Side-chain substitutions in a minibinder directed against XisI

The target is the XisI protein of Phaeodactylibacter, or possibly one domain of it: MDKIARYSHYITTLLNRYAQEPVANQEGVGYQVVYDLKSHHYLLLRLGWTEDAYIHYCTIHLDIIDEKIWLQQNNSDLLIADELVGMGVDRNDIIMGTDPAYIRNPSDFAAA

The starting design is a minibinder of 72 residues: PEKKKRLTEEEKRELLRILMAEIGDKPLDLVEFVQIYVKHFPEMDPAYAALEFEDMKPLYREERERRRARRQ

Predicted complex (target, then binder):
Amino acid sequence: MDKIARYSHYITTLLNRYAQEPVANQEGVGYQVVYDLKSHHYLLLRLGWTEDAYIHYCTIHLDIIDEKIWLQQNNSDLLIADELVGMGVDRNDIIMGTDPAYIRNPSDFAAA
Amino acid sequence: PEKKKRLTEEEKRELLRILMAEIGDKPLDLVEFVQIYVKHFPEMDPAYAALEFEDMKPLYREERERRRARRQ
Repeated sequence: MDKIARYSHYITTLLNRYAQEPVANQEGVGYQVVYDLKSHHYLLLRLGWTEDAYIHYCTIHLDIIDEKIWLQQNNSDLLIADELVGMGVDRNDIIMGTDPAYIRNPSDFAAA
Repeated sequence: PEKKKRLTEEEKRELLRILMAEIGDKPLDLVEFVQIYVKHFPEMDPAYAALEFEDMKPLYREERERRRARRQ
């Protein structure tokens, strides 16, 4: 299995598992996964009606770009990067997409 | 009067107890966090809720691990 296929498998395994978690205090609001397996966009969404508001919100967004996993959004307490490393992702292949480019480009980001 | 911006350490401990009582050991996301935060700390400026979430994440994670270890 090539590197991109492995990384895609790890990402979908992780997000599918998280999507099965029961939602506390928010009956009617659940998780939904959305995958573009050709362009490698992987989203965990939170959506539905609370008692008085409609929720449509991205909890986690990962992309695969140039054989690296970009963590574009993590609005949860999960240690997504650490979990991916634990599954077999090379730590140097994980990019914190929420960091500005000048943070990414010094010593660490020369290796990215 | 200007709303308070950040929680004290005592208030963070109280918020942690509230989070554990209402969420238990489930994953915490920003939606539930903000709702709980605004409900229990109405004197706080909600514009700073995301910063408080960042502070609270490791505390919540650590406490969740502690409680899971006690169960087995």

The site on the target includes the strand residues Tyr31, Arg46, Ile55, Tyr57 and Thr59, the helical Tyr18, and a loop running from Asn75 to Leu79. The binder meets it with the end of its first helix, the loop at positions 26 to 29, and its second and third helices. All structures and binding effects described here come from computation, not experiment. Each step alters the working design, meaning the best one so far, and is judged against it.

The first step combines Pro27→Leu, Lys57→Gln and Arg61→Gln. In the binder's loop, Pro27 rests against target Tyr18 and Glu21. In its third helix, Lys57 lies against target Asp77, while Arg61 hydrogen-bonds to that residue's backbone and touches target Leu79. For this variant, we would expect weaker binding than for the starting design, which is retained. No reliable bound arrangement emerges. Loosening the loop or removing two positive charges near an aspartate could each be responsible.

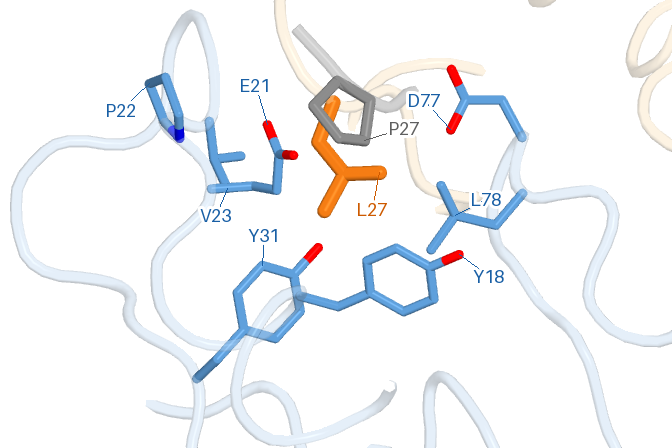
Pro27→Leu near target Tyr18, Glu21 and Tyr31, with the old side chain gray, the new one orange and target residues blue. These views use one predicted model apiece and draw its polar contacts as dashes; the text goes by what most predictions agree on, which may be fewer bonds.

The next step, Val31→Gln, replaces a second-helix residue that touches only target Tyr57. If it is applied, binding is predicted to go up, and the variant becomes the working design. The glutamine hydrogen-bonds to target Gln26 and Arg46, lies against target Arg46, Ile55 and Tyr57, and bonds to that tyrosine through its backbone. Its longer, polar side chain probably reaches partners unavailable to valine.

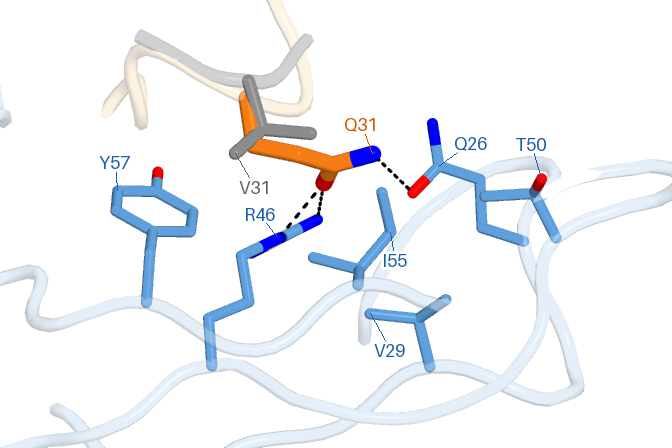
Val31→Gln with target Gln26, Arg46, Ile55 and Tyr57.

Leu30→Trp, Phe53→Tyr and Arg64→Met are tried together. Leu30, in the second helix, touches target Asn75 and shares a backbone hydrogen bond with it. From the third helix, Phe53 covers target Asn75 and Ser76, and Arg64 forms a salt bridge with target Asp77. When the three are introduced, predicted binding declines steeply, and they are discarded. The model cannot place the binder with confidence. Crowding and the lost charge pair are both plausible causes.

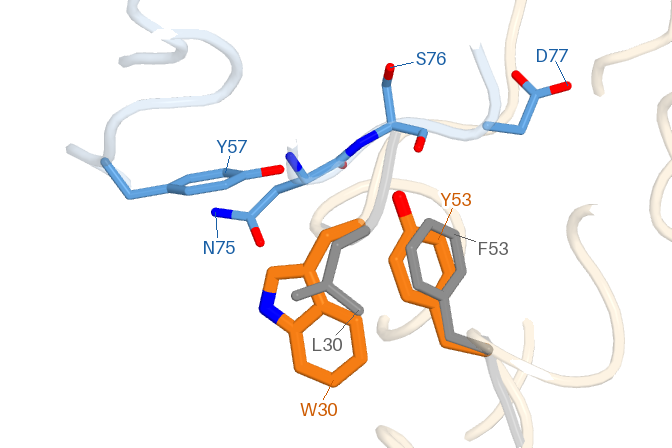
Leu30→Trp and Phe53→Tyr, laid onto the earlier pose, with target Tyr57, Asn75, Ser76 and Asp77.

Tyr60→His alters a third-helix ring that leans on target Asp77. The change seems to hurt predicted binding and is not kept. Histidine makes a hydrogen bond to the aspartate, but binder Asp29 loses its salt bridge to target Arg46 and its bond to target Tyr57. The larger ring may seat the binder better.

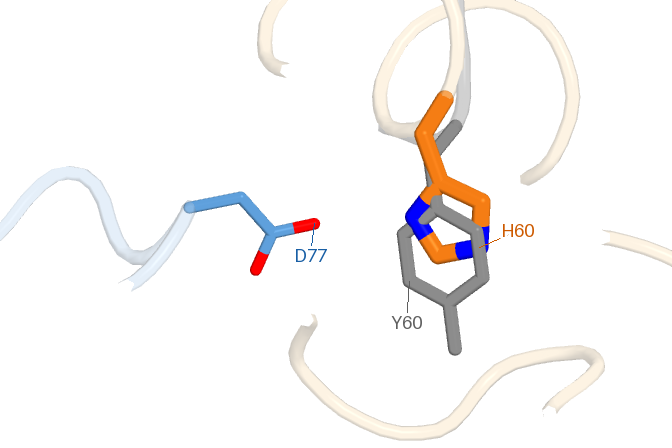
Tyr60→His beside target Asp77.

Leu28→Asn falls in the binder's loop, where leucine lies against target Asp77 and hydrogen-bonds to it through the backbone. In the model, it renders the binder far less sticky toward the target, so leucine stays. No dependable pose is found. Asparagine has the same backbone atoms, which suggests that the nonpolar side chain helps hold them in position.

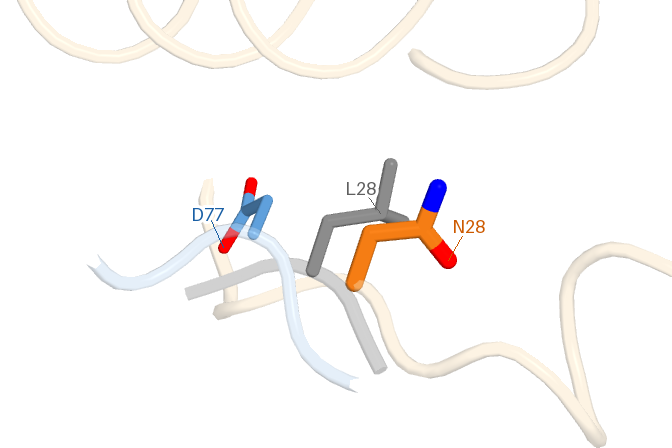
Leu28→Asn beside target Asp77.

The following step joins Pro27→Ala, Gln31→Tyr and Glu32→Gln. Pro27 now touches target Tyr18, Glu21 and Leu78, Gln31 makes the contacts it gained earlier, and Glu32, in the second helix, bonds to the backbone of target Ala24. With these substitutions, the binder is predicted to grip about as well as before, and the working design is unchanged. The alanine still touches target Leu78 and makes a backbone hydrogen bond to target Glu21. The tyrosine rests on target Ile55 and Tyr57 without its predecessor's hydrogen bonds, and the new glutamine only grazes the target. Gains and losses may cancel.

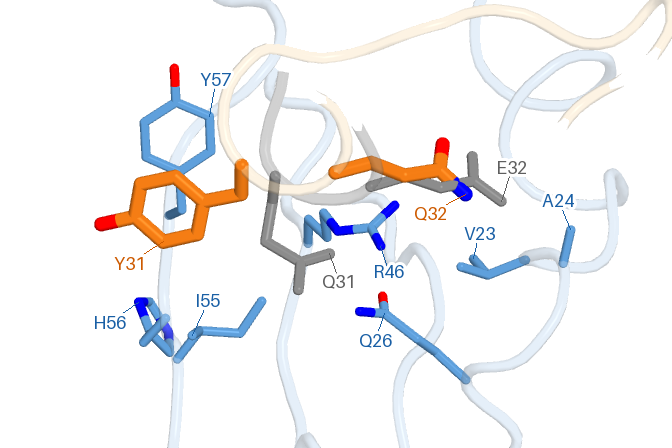
Gln31→Tyr and Glu32→Gln with target Ala24, Gln26, Arg46, Ile55 and Tyr57.

Pro27→Lys, Leu28→Tyr and Leu30→Thr replace the proline beside target Tyr18 and the leucines bonded to target Asp77 and Asn75. For this variant, we would expect much weaker binding, and it is set aside. Its placement is uncertain. The segment carrying those backbone bonds may be distorted, though no single substitution can be blamed.

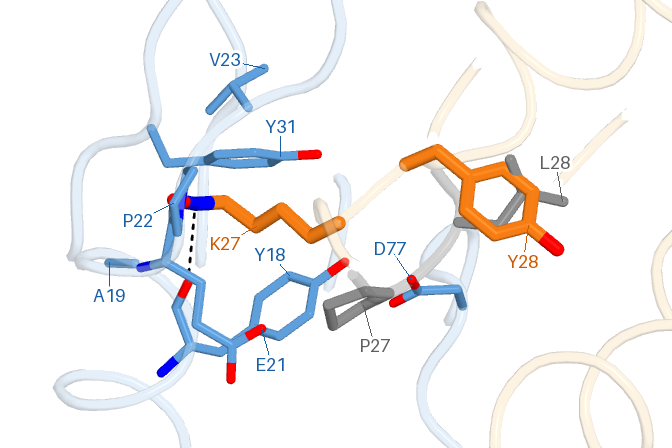
Pro27→Lys and Leu28→Tyr with target Tyr18, Glu21, Tyr31 and Asp77.

Asp29→Thr changes a loop residue that hydrogen-bonds to target Tyr31, Tyr57 and Thr59 and forms a salt bridge with target Arg46. If it is made, binding is predicted to go down, so aspartate remains. Threonine merely brushes the surrounding target residues. One neutral hydroxyl apparently cannot replace a carboxylate that serves several partners.

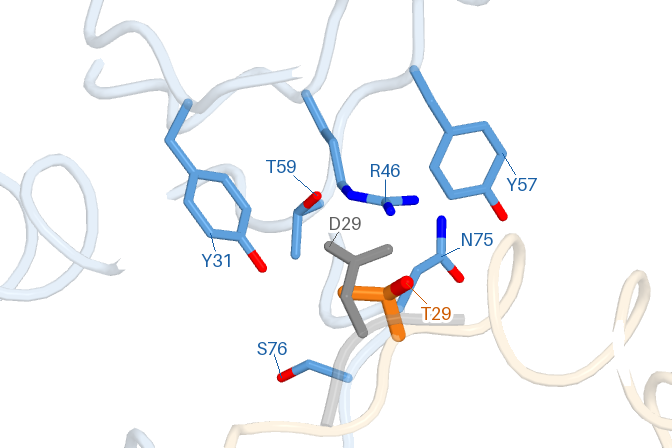
Asp29→Thr with target Tyr31, Arg46, Tyr57 and Thr59.

Glu32→Lys reverses the charge of the residue bonded to the backbone of target Ala24. When it is introduced, predicted binding declines sharply, and it is rejected. The complex has no trustworthy pose. Repulsion from target Arg46, which Glu32 paired with in the starting design, is a likely explanation.

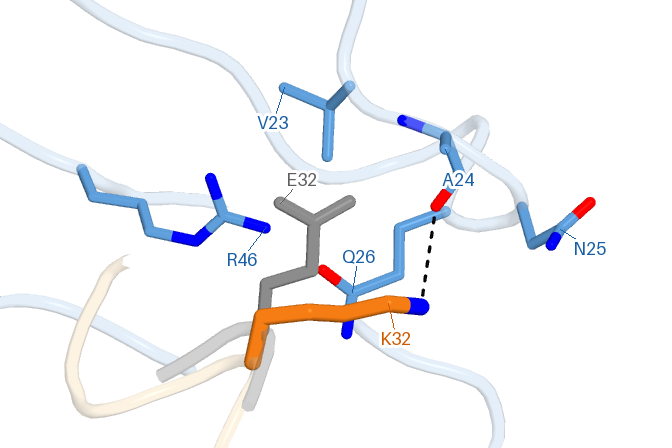
Glu32→Lys with target Val23, Ala24 and Arg46.

Asp29→Gln returns to the aspartate between target Arg46 and the hydroxyls of target Tyr31, Tyr57 and Thr59. The change seems to hurt modelled binding badly and is dropped. Glutamine still bonds to target Tyr31 and Thr59, but the salt bridge goes, as does the bond from binder Gln31 to target Arg46. A longer, uncharged side chain probably fits this polar cluster poorly.

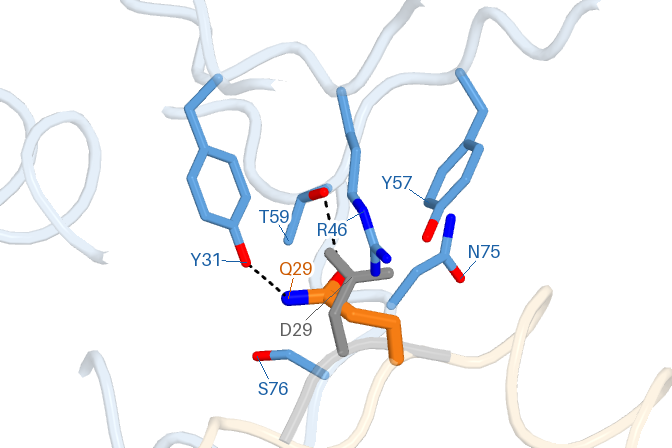
Asp29→Gln with target Tyr31, Arg46, Tyr57 and Thr59.

Gln35→Glu adds a charge to the second helix, at a residue now only just in reach of target Gln26 and Thr50. It leaves the binder, by prediction, no more or less sticky, and is not adopted. Glutamate is similarly peripheral, skimming target Thr50 and Ile55, so its charge presumably has little to act on.

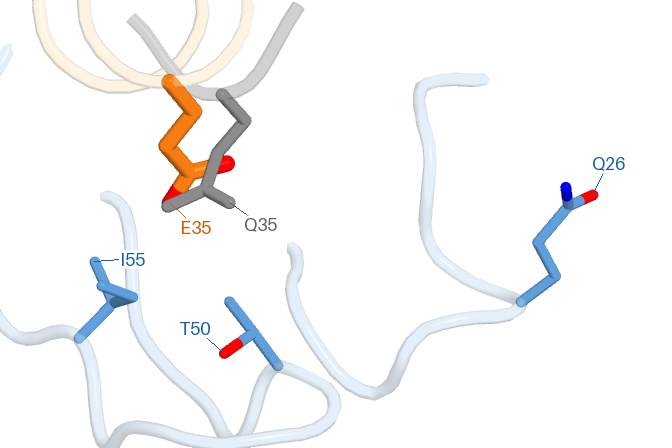
Gln35→Glu with target Gln26, Thr50 and Ile55.

Lys26→Gln, Leu30→Tyr and Phe53→Trp come next. Lys26, in the loop, touches target Pro22 and bonds to its backbone, Leu30 adjoins target Asn75, and Phe53 covers target Asn75 and Ser76. With these three, the binder is expected to grip the target better, and all enter the working design. The pose shifts. Binder Gln26 lies on target Val23 and Tyr31 and bonds to target Arg46, while binder Pro27 gains a backbone bond to target Tyr31. Tyr30 preserves the contacts with target Asn75, and Trp53 touches target Ser76 and Asp77. The new seating may explain the gain, but credit cannot be divided among the substitutions.

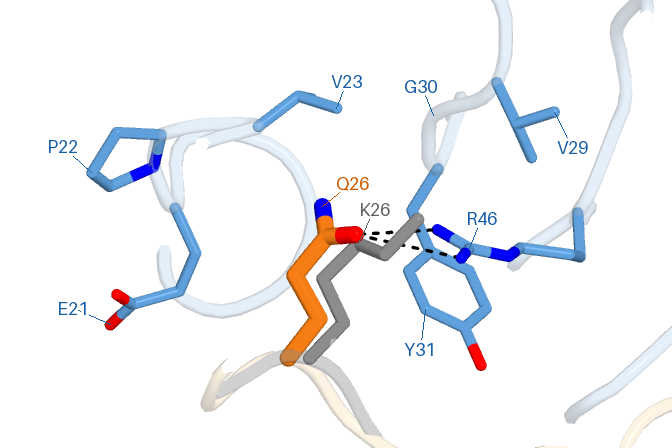
Lys26→Gln, with the old binder laid onto the new pose, among target Pro22, Val23, Tyr31 and Arg46.

Another step combines Glu22→Asp, Gln26→Met and Arg71→Ser. In the first helix, the backbone of Glu22 bonds to target Gln26. The binder's own Gln26 bonds to target Arg46, and Arg71, late in the third helix, has no lasting target contact. For this variant, we would expect far weaker binding, so none is kept. Neither the aspartate nor the serine engages the target steadily, and methionine touches only target Ala24. Losing the bond to the arginine is a plausible cause, though effects on the binder's helices cannot be excluded.

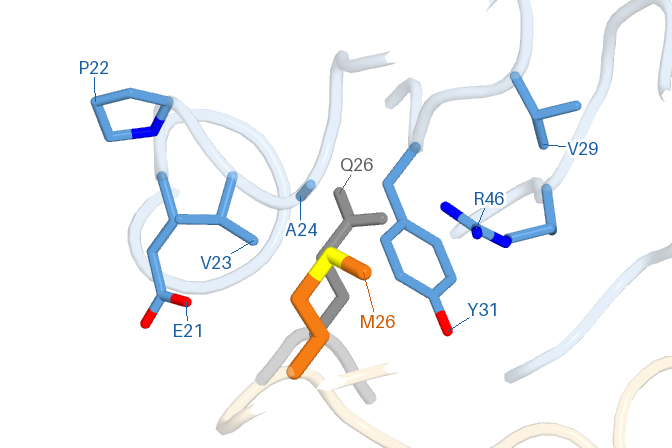
Gln26→Met with target Val23, Ala24, Tyr31 and Arg46.

Arg61→Ile replaces the third-helix arginine that bonds to the backbone of target Asp77 and lies against that residue and target Leu79. If it is applied, binding is predicted to fall a long way, and arginine is retained. No convincing complex is obtained. Isoleucine is short and uncharged and has no side-chain donor, so it probably cannot secure the target's loop.

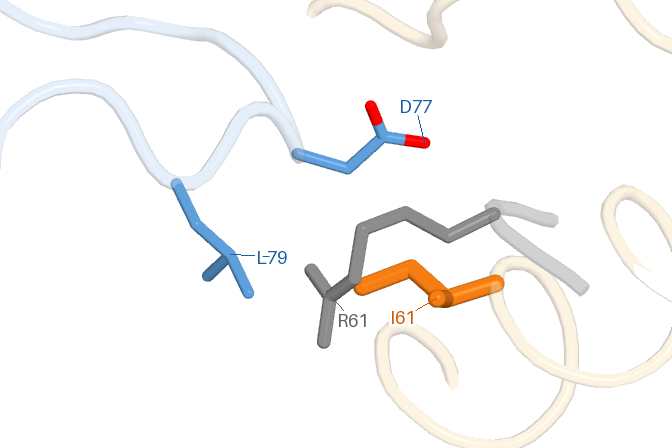
Arg61→Ile with target Asp77 and Leu79.

Gln26→Tyr puts a ring in place of the amide that bonds to target Arg46 and touches target Val23 and Tyr31. When it is introduced, modelled binding declines, and glutamine stays. Tyrosine lies against all three and target Glu21, but makes no hydrogen bond. Broader contact seems not to repay the loss of that polar link.

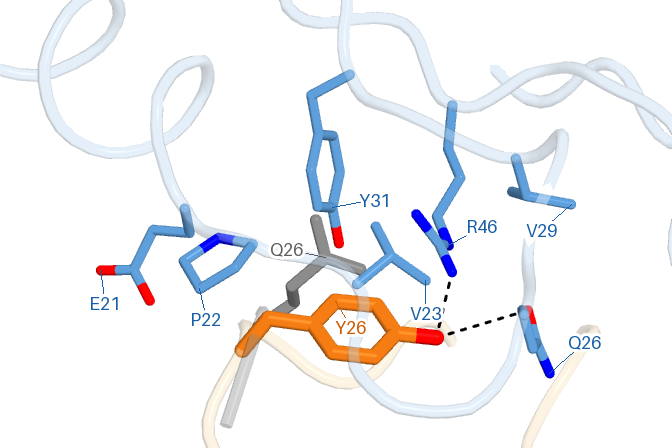
Gln26→Tyr with target Glu21, Val23, Tyr31 and Arg46.

Met20→Phe alters a first-helix residue that hardly reaches target Asn25. The change seems to help predicted binding greatly and is carried forward. Phenylalanine has no persistent contact with the target, and binder Trp53 ceases to touch target Asp77, so the contacts do not explain the gain. Better packing within the binder is one possibility.

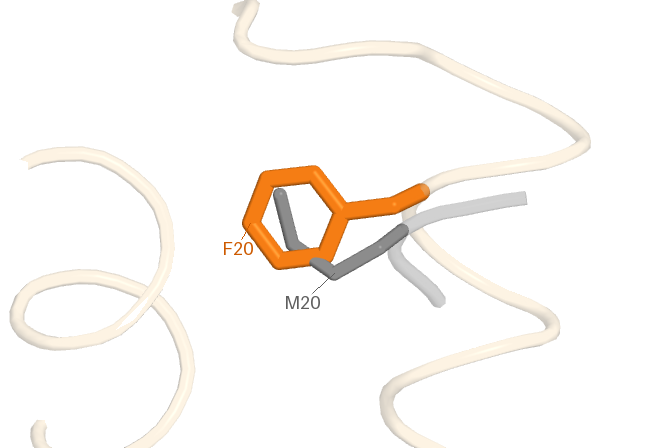
Met20→Phe, with no target residue near enough to be drawn.

Glu32→Gln is now tried alone, on a glutamate that forms a salt bridge with target Arg46 and rests on target Ile55. It renders the binder much less sticky in the model and is discarded. The glutamine scarcely meets target Arg46 and Tyr57, and binder Gln26 also loses its bond to the arginine. The charge appears important in this pose. The earlier variant containing this substitution had two other changes and no salt bridge here to lose, which may be why it held level.

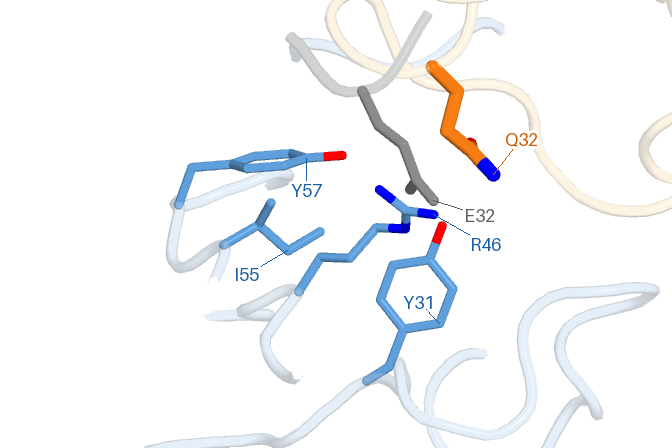
Glu32→Gln with target Arg46, Ile55 and Tyr57.

Ile23→Met changes a first-helix residue in marginal contact with target Arg46. With it, the binder is predicted to grip less well, so isoleucine remains. Methionine is just as marginal, while the salt bridge from binder Lys39 to target Asp52 disappears. The local contacts offer no explanation, and the effect may be indirect.

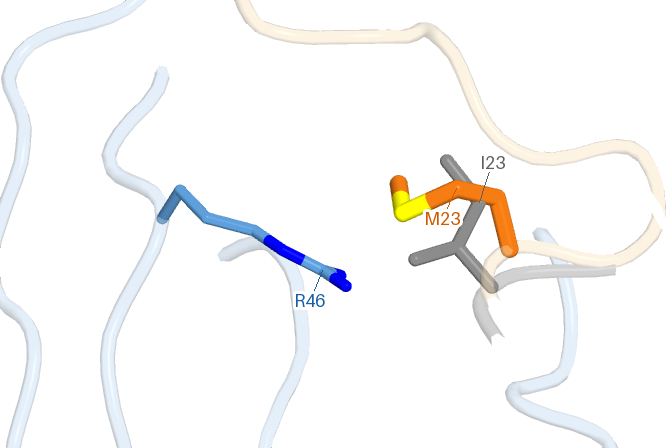
Ile23→Met near target Arg46.

Asp29→Met replaces an aspartate that now lies against target Tyr57 and Thr59 and hydrogen-bonds to the threonine. For this variant, we would expect much weaker binding, and it is not kept. Methionine touches target Tyr31, Arg46, Thr59 and Ser76 without hydrogen-bonding, and binder Gln26 and Pro27 lose their bonds to target Arg46 and Tyr31. Together with threonine and glutamine, it suggests that this position needs a compact carboxylate.

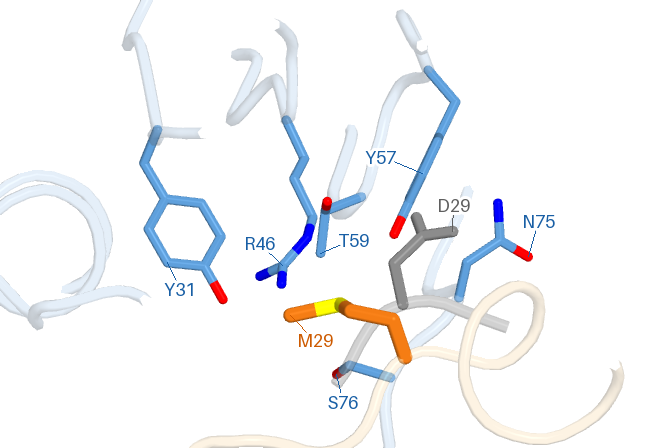
Asp29→Met with target Tyr31, Arg46, Thr59 and Ser76.

The best design overall carries Met20→Phe, Lys26→Gln, Leu30→Tyr, Val31→Gln and Phe53→Trp. Its interface is modelled with confidence, and it is predicted to bind far better than the starting design.

Its sequence is: PEKKKRLTEEEKRELLRILFAEIGDQPLDYQEFVQIYVKHFPEMDPAYAALEWEDMKPLYREERERRRARRQ

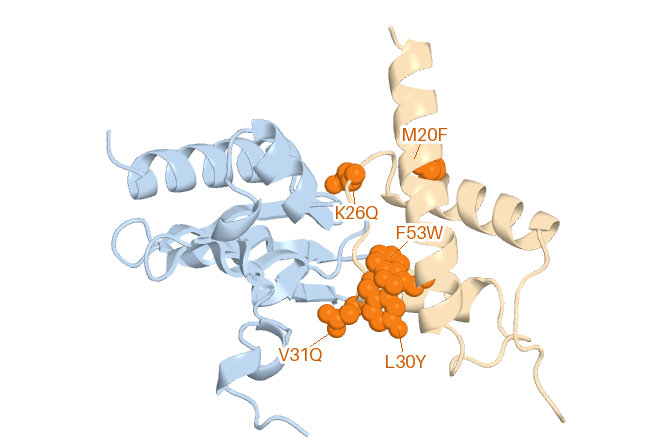
The final complex, with the target pale blue, the binder pale orange and side chains that differ from the start as orange spheres.

The predictions favor a binder that holds two parts of this target. At the target's loop, binder positions 28 and 30 make backbone hydrogen bonds to Asp77 and Asn75, with leucine preferred at 28. Binder Lys57, Tyr60, Arg61 and Arg64 gather around target Asp77, and single substitutions support the tyrosine at 60 and the long, positive donor at 61. At the target's strands, the preference is for polar side chains: aspartate at binder position 29 for target Thr59, and glutamine at 26 and glutamate at 32 for target Arg46. Glutamine is favored over valine at 31, although it finally touches only target Tyr57.

Away from direct contact, the predictions favor phenylalanine at binder position 20 and isoleucine at 23. Tyr30 and Trp53 are supported only jointly with Gln26. The changes to avoid are removing or reversing the negative charges at 29 and 32, placing asparagine at 28 or isoleucine at 61, and trading the hydrogen bond at 26 for bulk.